# Mutating a nanobody against a Chitinophaga lutea protein

Our target was a DUF2262 domain-containing protein from Chitinophaga lutea, or possibly one domain of it. The site comprised a helix, the acidic loop after it, a second helix, a neighboring loop and a strand near the C-terminus.

The target sequence: MQIINKQMDGQVLKGEVLLPGRAQVIQVAFEPDEEIQAPDDEFYAYLISRAAAFVASLSPEAEMAVKEQVSAEITDAAYSQDDEAPIGDAYAQLRDDLQLQQISFFPDDMVWTYSAGTIFAGNIISVQIGYDLEIIEVMVLD

The starting binder, a 113-residue nanobody: DVQLQASGGGSVQAGGSLRLSCVASQNVSSFFALGWYRQVPGSQRERVALITAGNADYAGSVEGRFTISRDNAKNSIYLQMNNLKPEDSAVYYCRAANLVIYWGQGTQVTVSS

Co-folded model of the target and the binder:
Amino acid sequence: MQIINKQMDGQVLKGEVLLPGRAQVIQVAFEPDEEIQAPDDEFYAYLISRAAAFVASLSPEAEMAVKEQVSAEITDAAYSQDDEAPIGDAYAQLRDDLQLQQISFFPDDMVWTYSAGTIFAGNIISVQIGYDLEIIEVMVLD
Amino acid sequence: DVQLQASGGGSVQAGGSLRLSCVASQNVSSFFALGWYRQVPGSQRERVALITAGNADYAGSVEGRFTISRDNAKNSIYLQMNNLKPEDSAVYYCRAANLVIYWGQGTQVTVSS
């Protein structure tokens, strides 16, 4: 995995990578979780190695499946306590508005950051997700 | 936390019009679904009008008479109610939702014959 424009910002190692099947780079971050008090060079080397294995296995189909699940979770929550189905193509409209901006790699999981510039202008969608692509939590943040 | 304040209710004769307003304490662009619901005592709350991803939908009983809209600059959603009928008498609630659902306190609409 080629990480370009590497820079340290506090305890966060930042950079850019090209995911398989993409023409443009995304932002990446390598971060300690709160259990790591003093991360050293071996910590970041380990985390980059884990991220490299993950990225090598990531397909465009898997990326789309994550977008579909994120859209479903937000849409289903927004229509909770409502007996009627979502209107129009609400699932597809949100799915197609999601644009992956950044992946933050932690020792045990990741945070994927999406924009949704048409539907959630000025907000970000933060997705806590395991290396097995199991979504743990979705949040809409300012 | 998000607060929604509904207003514009009142008493009107059948055939009249009212405009309901709902002001949000944060940007309405933060919500996936924005809508108006109504409730008559002893019944379940029913969806009247909803905006999701820019598409609007209406209960069949109000279609053609009610119009939902939003104004992002004023952090507000509206319900224009025309040709009101006694059957439209209810407490009207605004709702804003993404991963969390927020309800306004409601505003009473009373339509007399």
């Amino acid at each position: 995995m080629q990480i370009i424009n590497k820079q340290m910002d506090g305890q966060v190692l930042k950079g850019e990578v090209l995911l398989p099947g993409r023409a443009q780079v995304i932002q990446v971050a390598f971060e300690p979780d709160e259990e790591i008090q003093a991360p050293d060079d071996e910590f970041y080397a380990y985390l980059i190695s884990r991220a490299a294995a993950f990225v090598a296995s990531l397909s465009p189909e898997a990326e789309m499946a994550v977008k579909e699940q994120v859209s479903a979770e937000i849409t289903d929550a927004a229509y909770s306590q409502d007996d009627e189905a979502p209107i129009g193509d609400a699932y597809a409209q949100l799915r197609d508005d999601l644009q992956l901006q950044q992946i933050s790699f932690f020792p045990d999981d990741m945070v994927w950051t999406y924009s949704a510039g048409t539907i959630f202008a000025g907000n970000i969608i933060s997705v806590q997700i395991g290396y097995d692509l199991e979504i743990i939590e979705v949040m809409v943040l300012d | 936390d998000v607060q929604l304040q509904a207003s514009g209710g009142g008493s009107v004769q059948a055939g009249g019009s009212l405009r309901l307003s709902c002001v949000a304490s944060q940007n309405v662009s933060s919500f996936f679904a924005l809508g108006w619901y109504r409730q008559v005592p002893g019944s379940q709350r029913e969806r009247v009008a909803l905006i999701t991803a820019g598409n609007a939908d209406y209960a069949g009983s109000v279609e053609g008479r009610f119009t939902i809209s939003r104004d992002n600059a004023k952090n507000s959603i509206y319900l224009q109610m025309n040709n009101l009928k006694p059957e439209d008498s209810a407490v009207y609630y605004c709702r804003a939702a993404n991963l969390v659902i927020y309800w306004g306190q409601g505003t009473q609409v009373t339509v007399s014959s």

Numbering ran sequentially along each chain, without an antibody scheme. Every structure and every change in binding was computed, and none was measured in the lab. Each candidate carried one mutation and was compared with its parent, the best design up to that point.

## 1. Phe32 to Met

With Phe32 changed to Met, the complex was predicted to form more readily. In the binder's CDR1, Phe32 had sat in a largely hydrophobic pocket formed by the target's Ile74, Thr75, Ala78, Ala90, Leu94, Ile119 and Phe120. Methionine kept these contacts except Ile119. The binder's CDR2 gained packing on the target's Thr118 and Ile87, while losing a hydrogen bond to Tyr79. A flexible side chain may have let the loops settle better. This candidate became the parent.

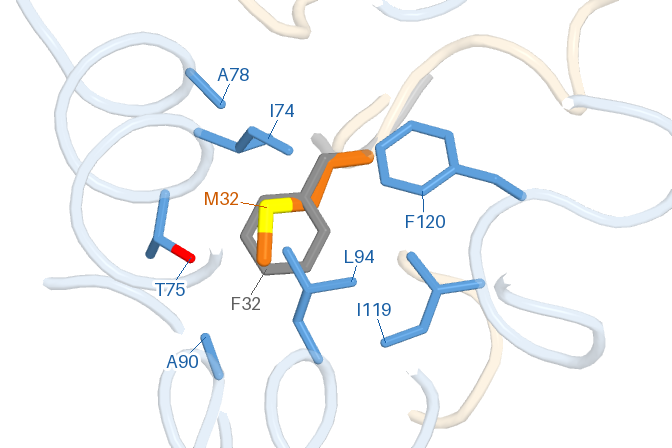
Phe32 to Met among the target's Ile74, Ala78, Leu94 and Phe120, with the old side chain gray, the new one orange and target residues blue. Each close-up shows one of several predicted models, with close polar atoms joined by dashes; the discussion ignores those that don't recur across predictions.

## 2. Ser30 to Thr

Taken on its own, Ser30 to Thr appeared to disfavor predicted binding. This CDR1 serine had only grazed the target's Phe120, Asn123 and Val140. Threonine packed against Asn123 and hydrogen-bonded to it through its own backbone. Those added contacts did not explain the decline, and we kept serine.

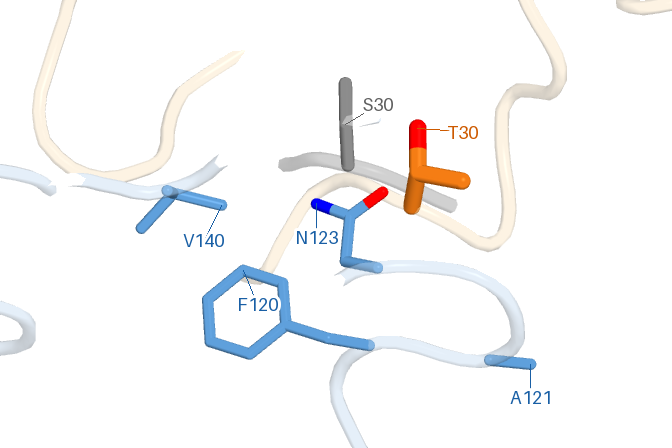
Ser30 to Thr beside the target's Phe120, Asn123 and Val140.

## 3. Asn55 to Met

Computationally, the binder carrying Asn55 to Met compared unfavorably with the parent. Asn55, in CDR2, had rested on the target's Ile87. Methionine held that contact and extended to Gly88. A glycine offers little surface to bury, so the extra length may have bought too little. Asparagine stayed.

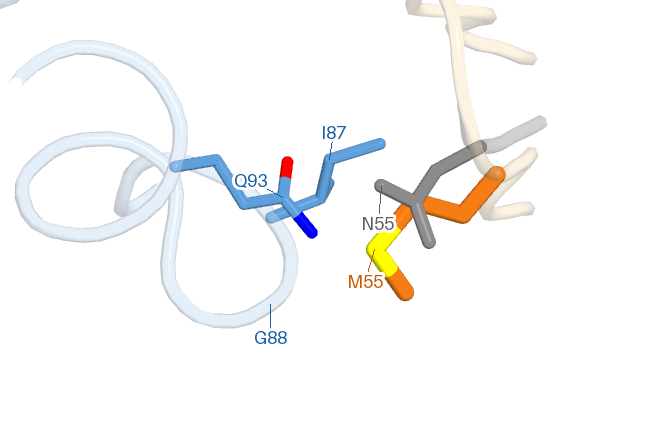
Asn55 to Met near the target's Ile87 and Gly88.

## 4. Asp57 to Phe

Carrying Asp57 to Phe, the nanobody was predicted to be a weaker binder than the parent. The aspartate, at the end of CDR2, had also leaned on the target's Ile87, and the ring touched both Ile87 and Gly88. Removing a negative charge near an acidic loop sounded reasonable, but the ring may have remained too exposed to solvent. We did not keep it.

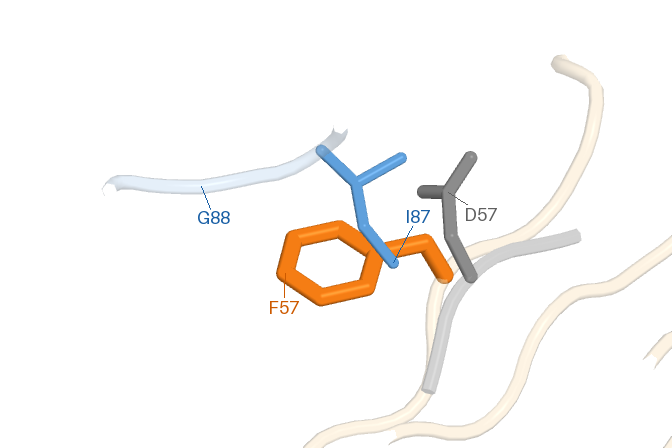
Asp57 to Phe near the target's Ile87 and Gly88.

## 5. Thr52 to Met

The binder with Thr52 to Met was a far weaker predicted hit than the parent. This CDR2 threonine had packed on the target's Ile87, whereas methionine reached to Tyr79 and Ala90 instead. Meanwhile the binder's Met32 lost the target's Ala90, Ala53 lost Thr118, and Asn55 lost Ile87. The longer side chain seemed to displace its neighbors, and threonine remained.

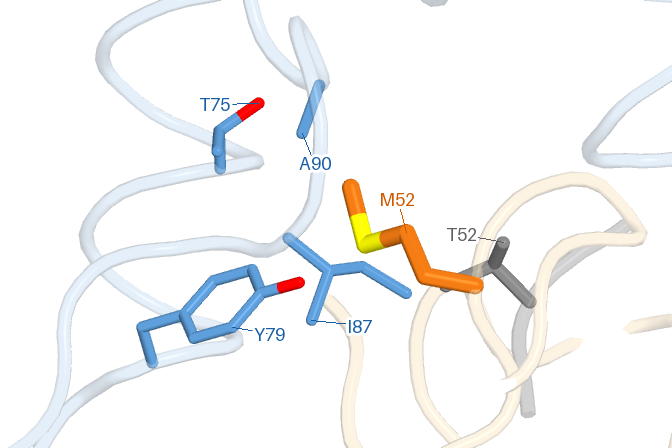
Thr52 to Met among the target's Tyr79, Ile87 and Ala90.

## 6. Leu50 to Phe

With Leu50 to Phe installed, the nanobody was expected to be a far inferior binder. Leu50, at the start of CDR2, had packed against the target's Tyr79 and Ile87. The phenylalanine variant could not be placed reliably on the target, so we had no new contacts to read. Perhaps a rigid ring was too bulky for the space leucine filled. Leucine stayed.

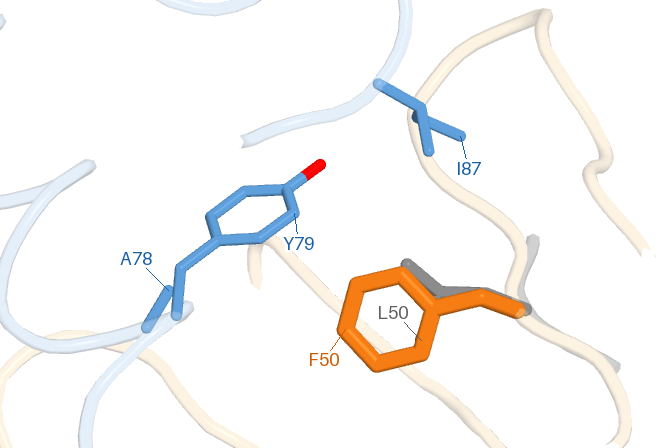
Leu50 to Phe by the target's Ala78, Tyr79 and Ile87.

## 7. Ala97 to Ile

When Ala97 became Ile, the complex was predicted to form much less readily. The alanine, in CDR3, had lain against the target's Ala78, right beside a backbone hydrogen bond from the binder's Asn98 to that same residue. No trustworthy arrangement emerged for the variant. A branched side chain plausibly prevented this close approach, and we retained alanine.

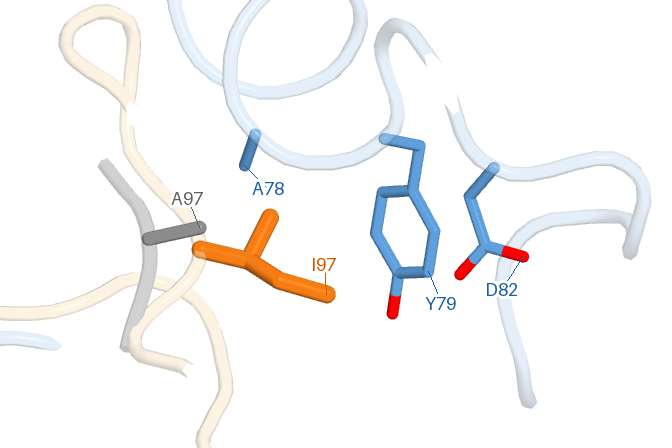
Ala97 to Ile, laid onto the parent's pose, near the target's Ala78, Tyr79 and Asp82.

## 8. Asn55 to Gln

By itself, Asn55 to Gln appeared to weaken modelled binding. Glutamine preserved the amide, added a methylene and packed on the target's Ile87 just as asparagine had, so the contacts offered no explanation. Together with the methionine result, this suggested a preference for the shorter side chain, which we kept.

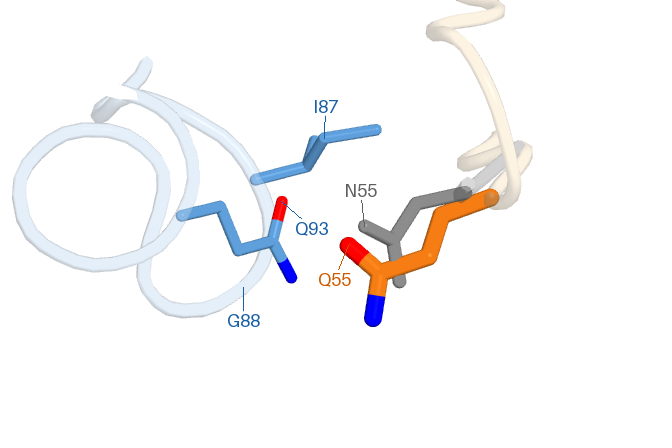
Asn55 to Gln near the target's Ile87, Gly88 and Gln93.

## 9. Ala53 to Thr

In the calculations, the binder carrying Ala53 to Thr bound comparably to the parent. This CDR2 alanine had touched the target's Thr118 and Ile119, while threonine touched only Thr118. The position apparently tolerated a somewhat larger, polar residue without benefiting from it, and the parent stood.

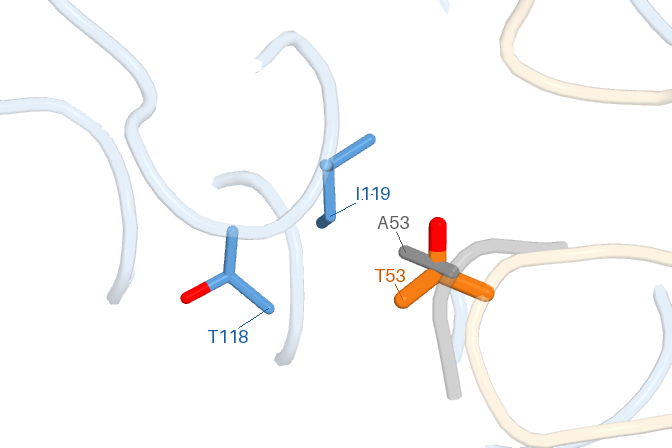
Ala53 to Thr against the target's Thr118 and Ile119.

## 10. Met32 to Ala

Carrying Met32 to Ala, the nanobody was probably a much weaker binder than the parent, according to the prediction. Methionine had filled the target's pocket around Ile74, Leu94 and Phe120. With only a methyl group there, the binder found no dependable position on the target. We inferred that filling this pocket anchored the interface, and kept methionine.

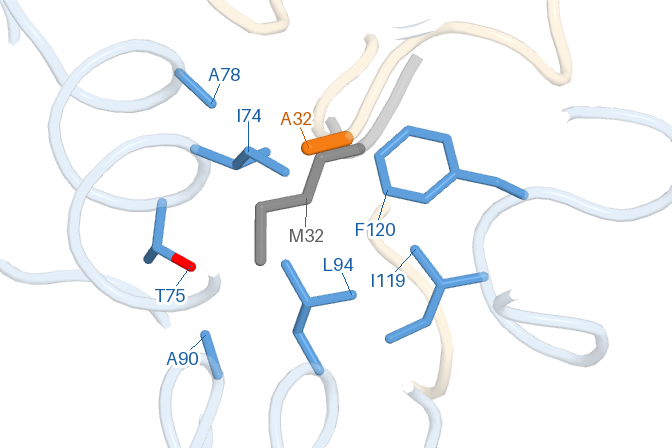
Met32 to Ala at the pocket lined by the target's Ile74, Ala78, Leu94 and Phe120.

## 11. Ile101 to Val

Ile101 to Val gave a stronger predicted hit than the parent. The isoleucine, in CDR3, had pressed on the target's Ser80 and Gln81. Valine, shorter by a carbon, only brushed Ala77, Ala78 and Ser80. Reduced contact did not itself explain a gain, though trimming the side chain may have eased crowding where the target's helix turned into its loop. Val101 was carried forward.

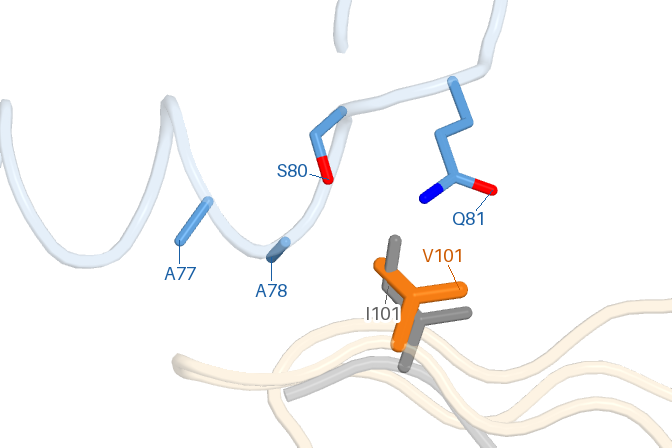
Ile101 to Val near the target's Ala77, Ala78, Ser80 and Gln81.

## 12. Asn98 to Asp

With Asn98 to Asp in place, the nanobody was predicted to be an inferior binder. Both versions of this CDR3 residue made the backbone-to-backbone hydrogen bond with the target's Ala78 and packed on Phe120. However, the binder's Ser29 lost its hydrogen bond to the backbone of the target's Ala121. A negative charge probably sat poorly against an aromatic ring on an already acidic protein. Asparagine remained.

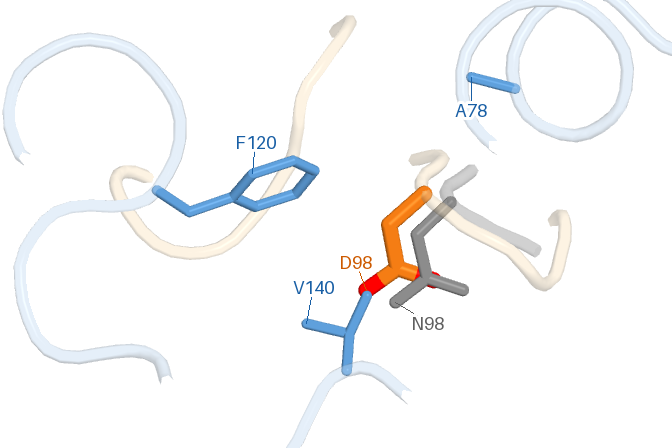
Asn98 to Asp among the target's Ala78, Phe120 and Val140.

## 13. Thr52 to Leu

If Thr52 became Leu, the model indicated, the complex would form less readily. Leucine kept threonine's contact with the target's Ile87 and added Ala90. But as with methionine, the binder's Ala53 came off the target's Thr118, and Asn55 came off Ile87. Both larger residues thus seemed to unseat CDR2, and we stayed with threonine.

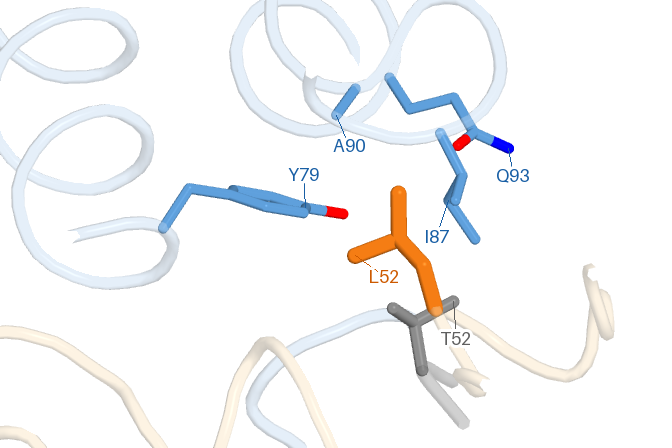
Thr52 to Leu among the target's Tyr79, Ile87 and Ala90.

## 14. Met32 to Phe

Taken alone, Met32 to Phe appeared to disfavor computed binding. The ring kept methionine's pocket contacts and regained the target's Ile119. The binder's Thr52 recovered its hydrogen bond to the target's Tyr79, and Ala53 returned to Gln93, but CDR2 gave up packing from Ala53 to Thr118 and from Asn55 to Ile87. This mirrored the first candidate, now with Val101 present, and suggested that the pocket residue influenced how CDR2 sat. Methionine stayed.

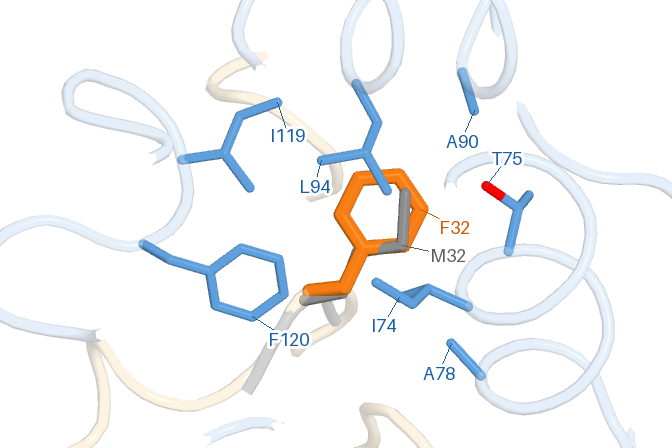
Met32 to Phe among the target's Ile74, Leu94, Ile119 and Phe120.

## 15. Ser30 to Tyr

Computationally, the binder carrying Ser30 to Tyr bound favorably compared with the parent. Where serine had scarcely met the target, tyrosine packed on Val140 and Asp142, and the binder's Ser29 gained packing on the target's Ala121. The binder's Arg47 lost its salt bridge to the target's Glu84, and Leu99 lost contact with Glu73. Unlike threonine, the ring could lie against the terminal strand, which may have outweighed those losses. This became the parent.

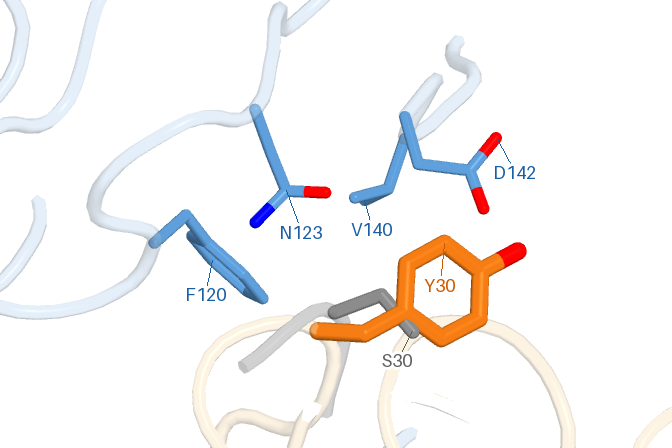
Ser30 to Tyr near the target's Phe120, Val140 and Asp142.

## 16. Ala33 to Thr

Carrying Ala33 to Thr, the nanobody was predicted to be a stronger binder than the parent. The CDR1 alanine had hardly reached the target's Tyr79. Threonine packed on it and hydrogen-bonded to the backbone of Ala78, while the binder's Met32 traded the target's Ala90 for Ile119. Threonine's methyl and hydroxyl seemed well matched to a ring next to an accessible backbone group. We carried Thr33 forward.

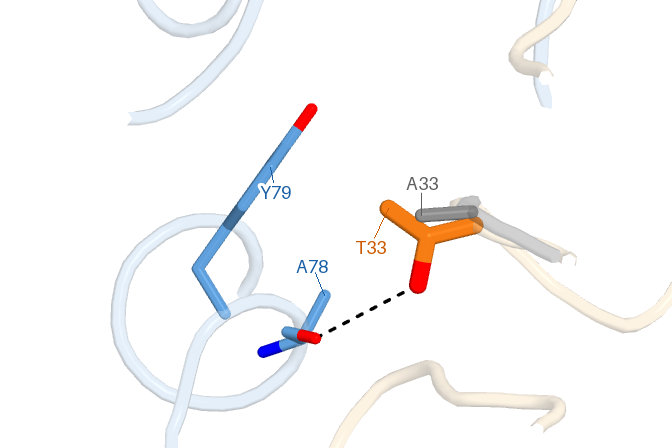
Ala33 to Thr beside the target's Ala78 and Tyr79.

## 17. Val101 to Asp

The binder with Val101 to Asp was a much weaker hit than the parent in the prediction. Valine by now packed on the target's Gln81, and aspartate hydrogen-bonded to it instead. Framework contacts shifted too: the binder's Tyr37 moved its packing from the target's Asp82 to Gln81, and Arg47 gained packing on Asp82 but lost Glu84 and its hydrogen bond to the Ala85 backbone. Repulsion from the acidic loop was a plausible cause. We kept valine.

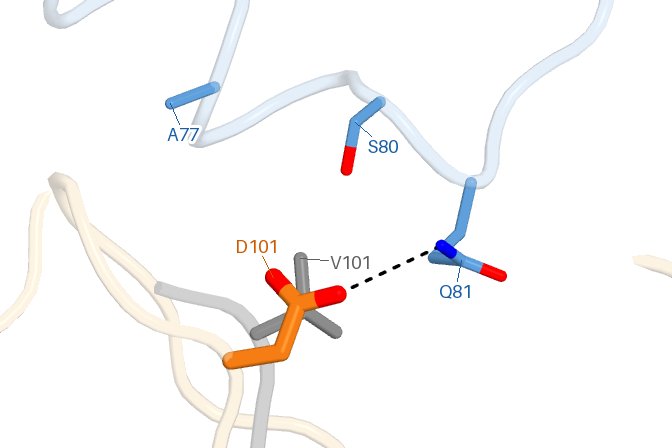
Val101 to Asp near the target's Ala77, Ser80 and Gln81.

## 18. Tyr30 to Arg

With Tyr30 to Arg installed, the nanobody was expected to be an inferior binder. In this parent, tyrosine packed on the target's Val140 and hydrogen-bonded to its backbone. Arginine exchanged that for a salt bridge with Asp142. The binder's Ser29 also lost its hydrogen bonds to the target's Ala121 and Asn123, and Met32 lost Ile74. A probably exposed salt bridge seemed a poor trade for a well-seated CDR1, so tyrosine stayed.

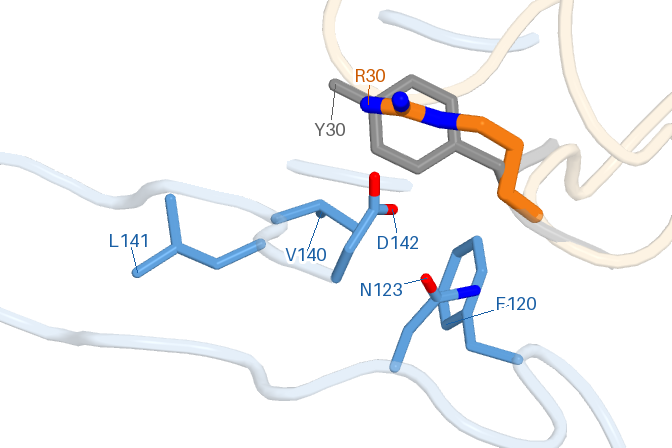
Tyr30 to Arg near the target's Val140, Leu141 and Asp142.

## The final design and what the target wanted

The best design was candidate 16, combining Phe32 to Met, Ile101 to Val, Ser30 to Tyr and Ala33 to Thr. Its interface was modelled with confidence, and it was predicted to bind far better than the start.

The final sequence: DVQLQASGGGSVQAGGSLRLSCVASQNVSYFMTLGWYRQVPGSQRERVALITAGNADYAGSVEGRFTISRDNAKNSIYLQMNNLKPEDSAVYYCRAANLVVYWGQGTQVTVSS

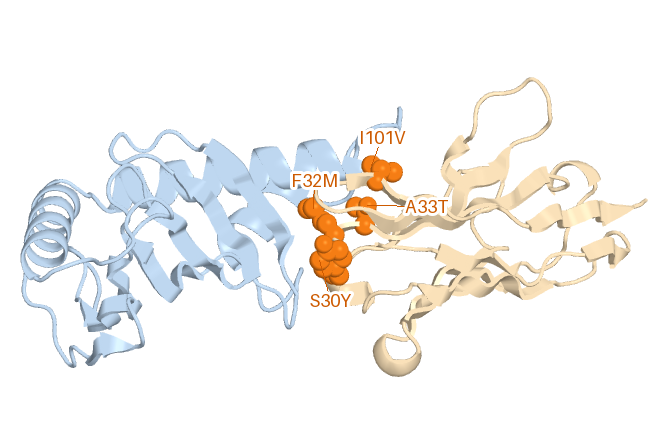
The whole final complex, with the target pale blue, the binder pale orange and the side chains that differ from the start as orange spheres.

The predictions favored a substantial, flexible hydrophobe at binder position 32, filling the target's pocket around Ile74, Leu94 and Phe120. Alongside it, they favored tyrosine at 30, against the target's Val140, and threonine at 33, against Tyr79. The target's Ala78 backbone was a hub for hydrogen bonds from the binder's Thr33, Arg95 and Asn98. The binder's Tyr37 and Arg47 held the target's Asp82, and Leu99 covered Ile74, Val138 and Met139, although these binder residues were never varied.

Elsewhere, the predictions favored restraint: leucine at binder position 50, threonine at 52, asparagine at 55, aspartate at 57, alanine at 97 and a small, neutral valine at 101. What they counseled against was emptying the pocket, adding bulk against the target's Ala78, Tyr79 and Ile87, and placing negative charge at binder position 98 or 101.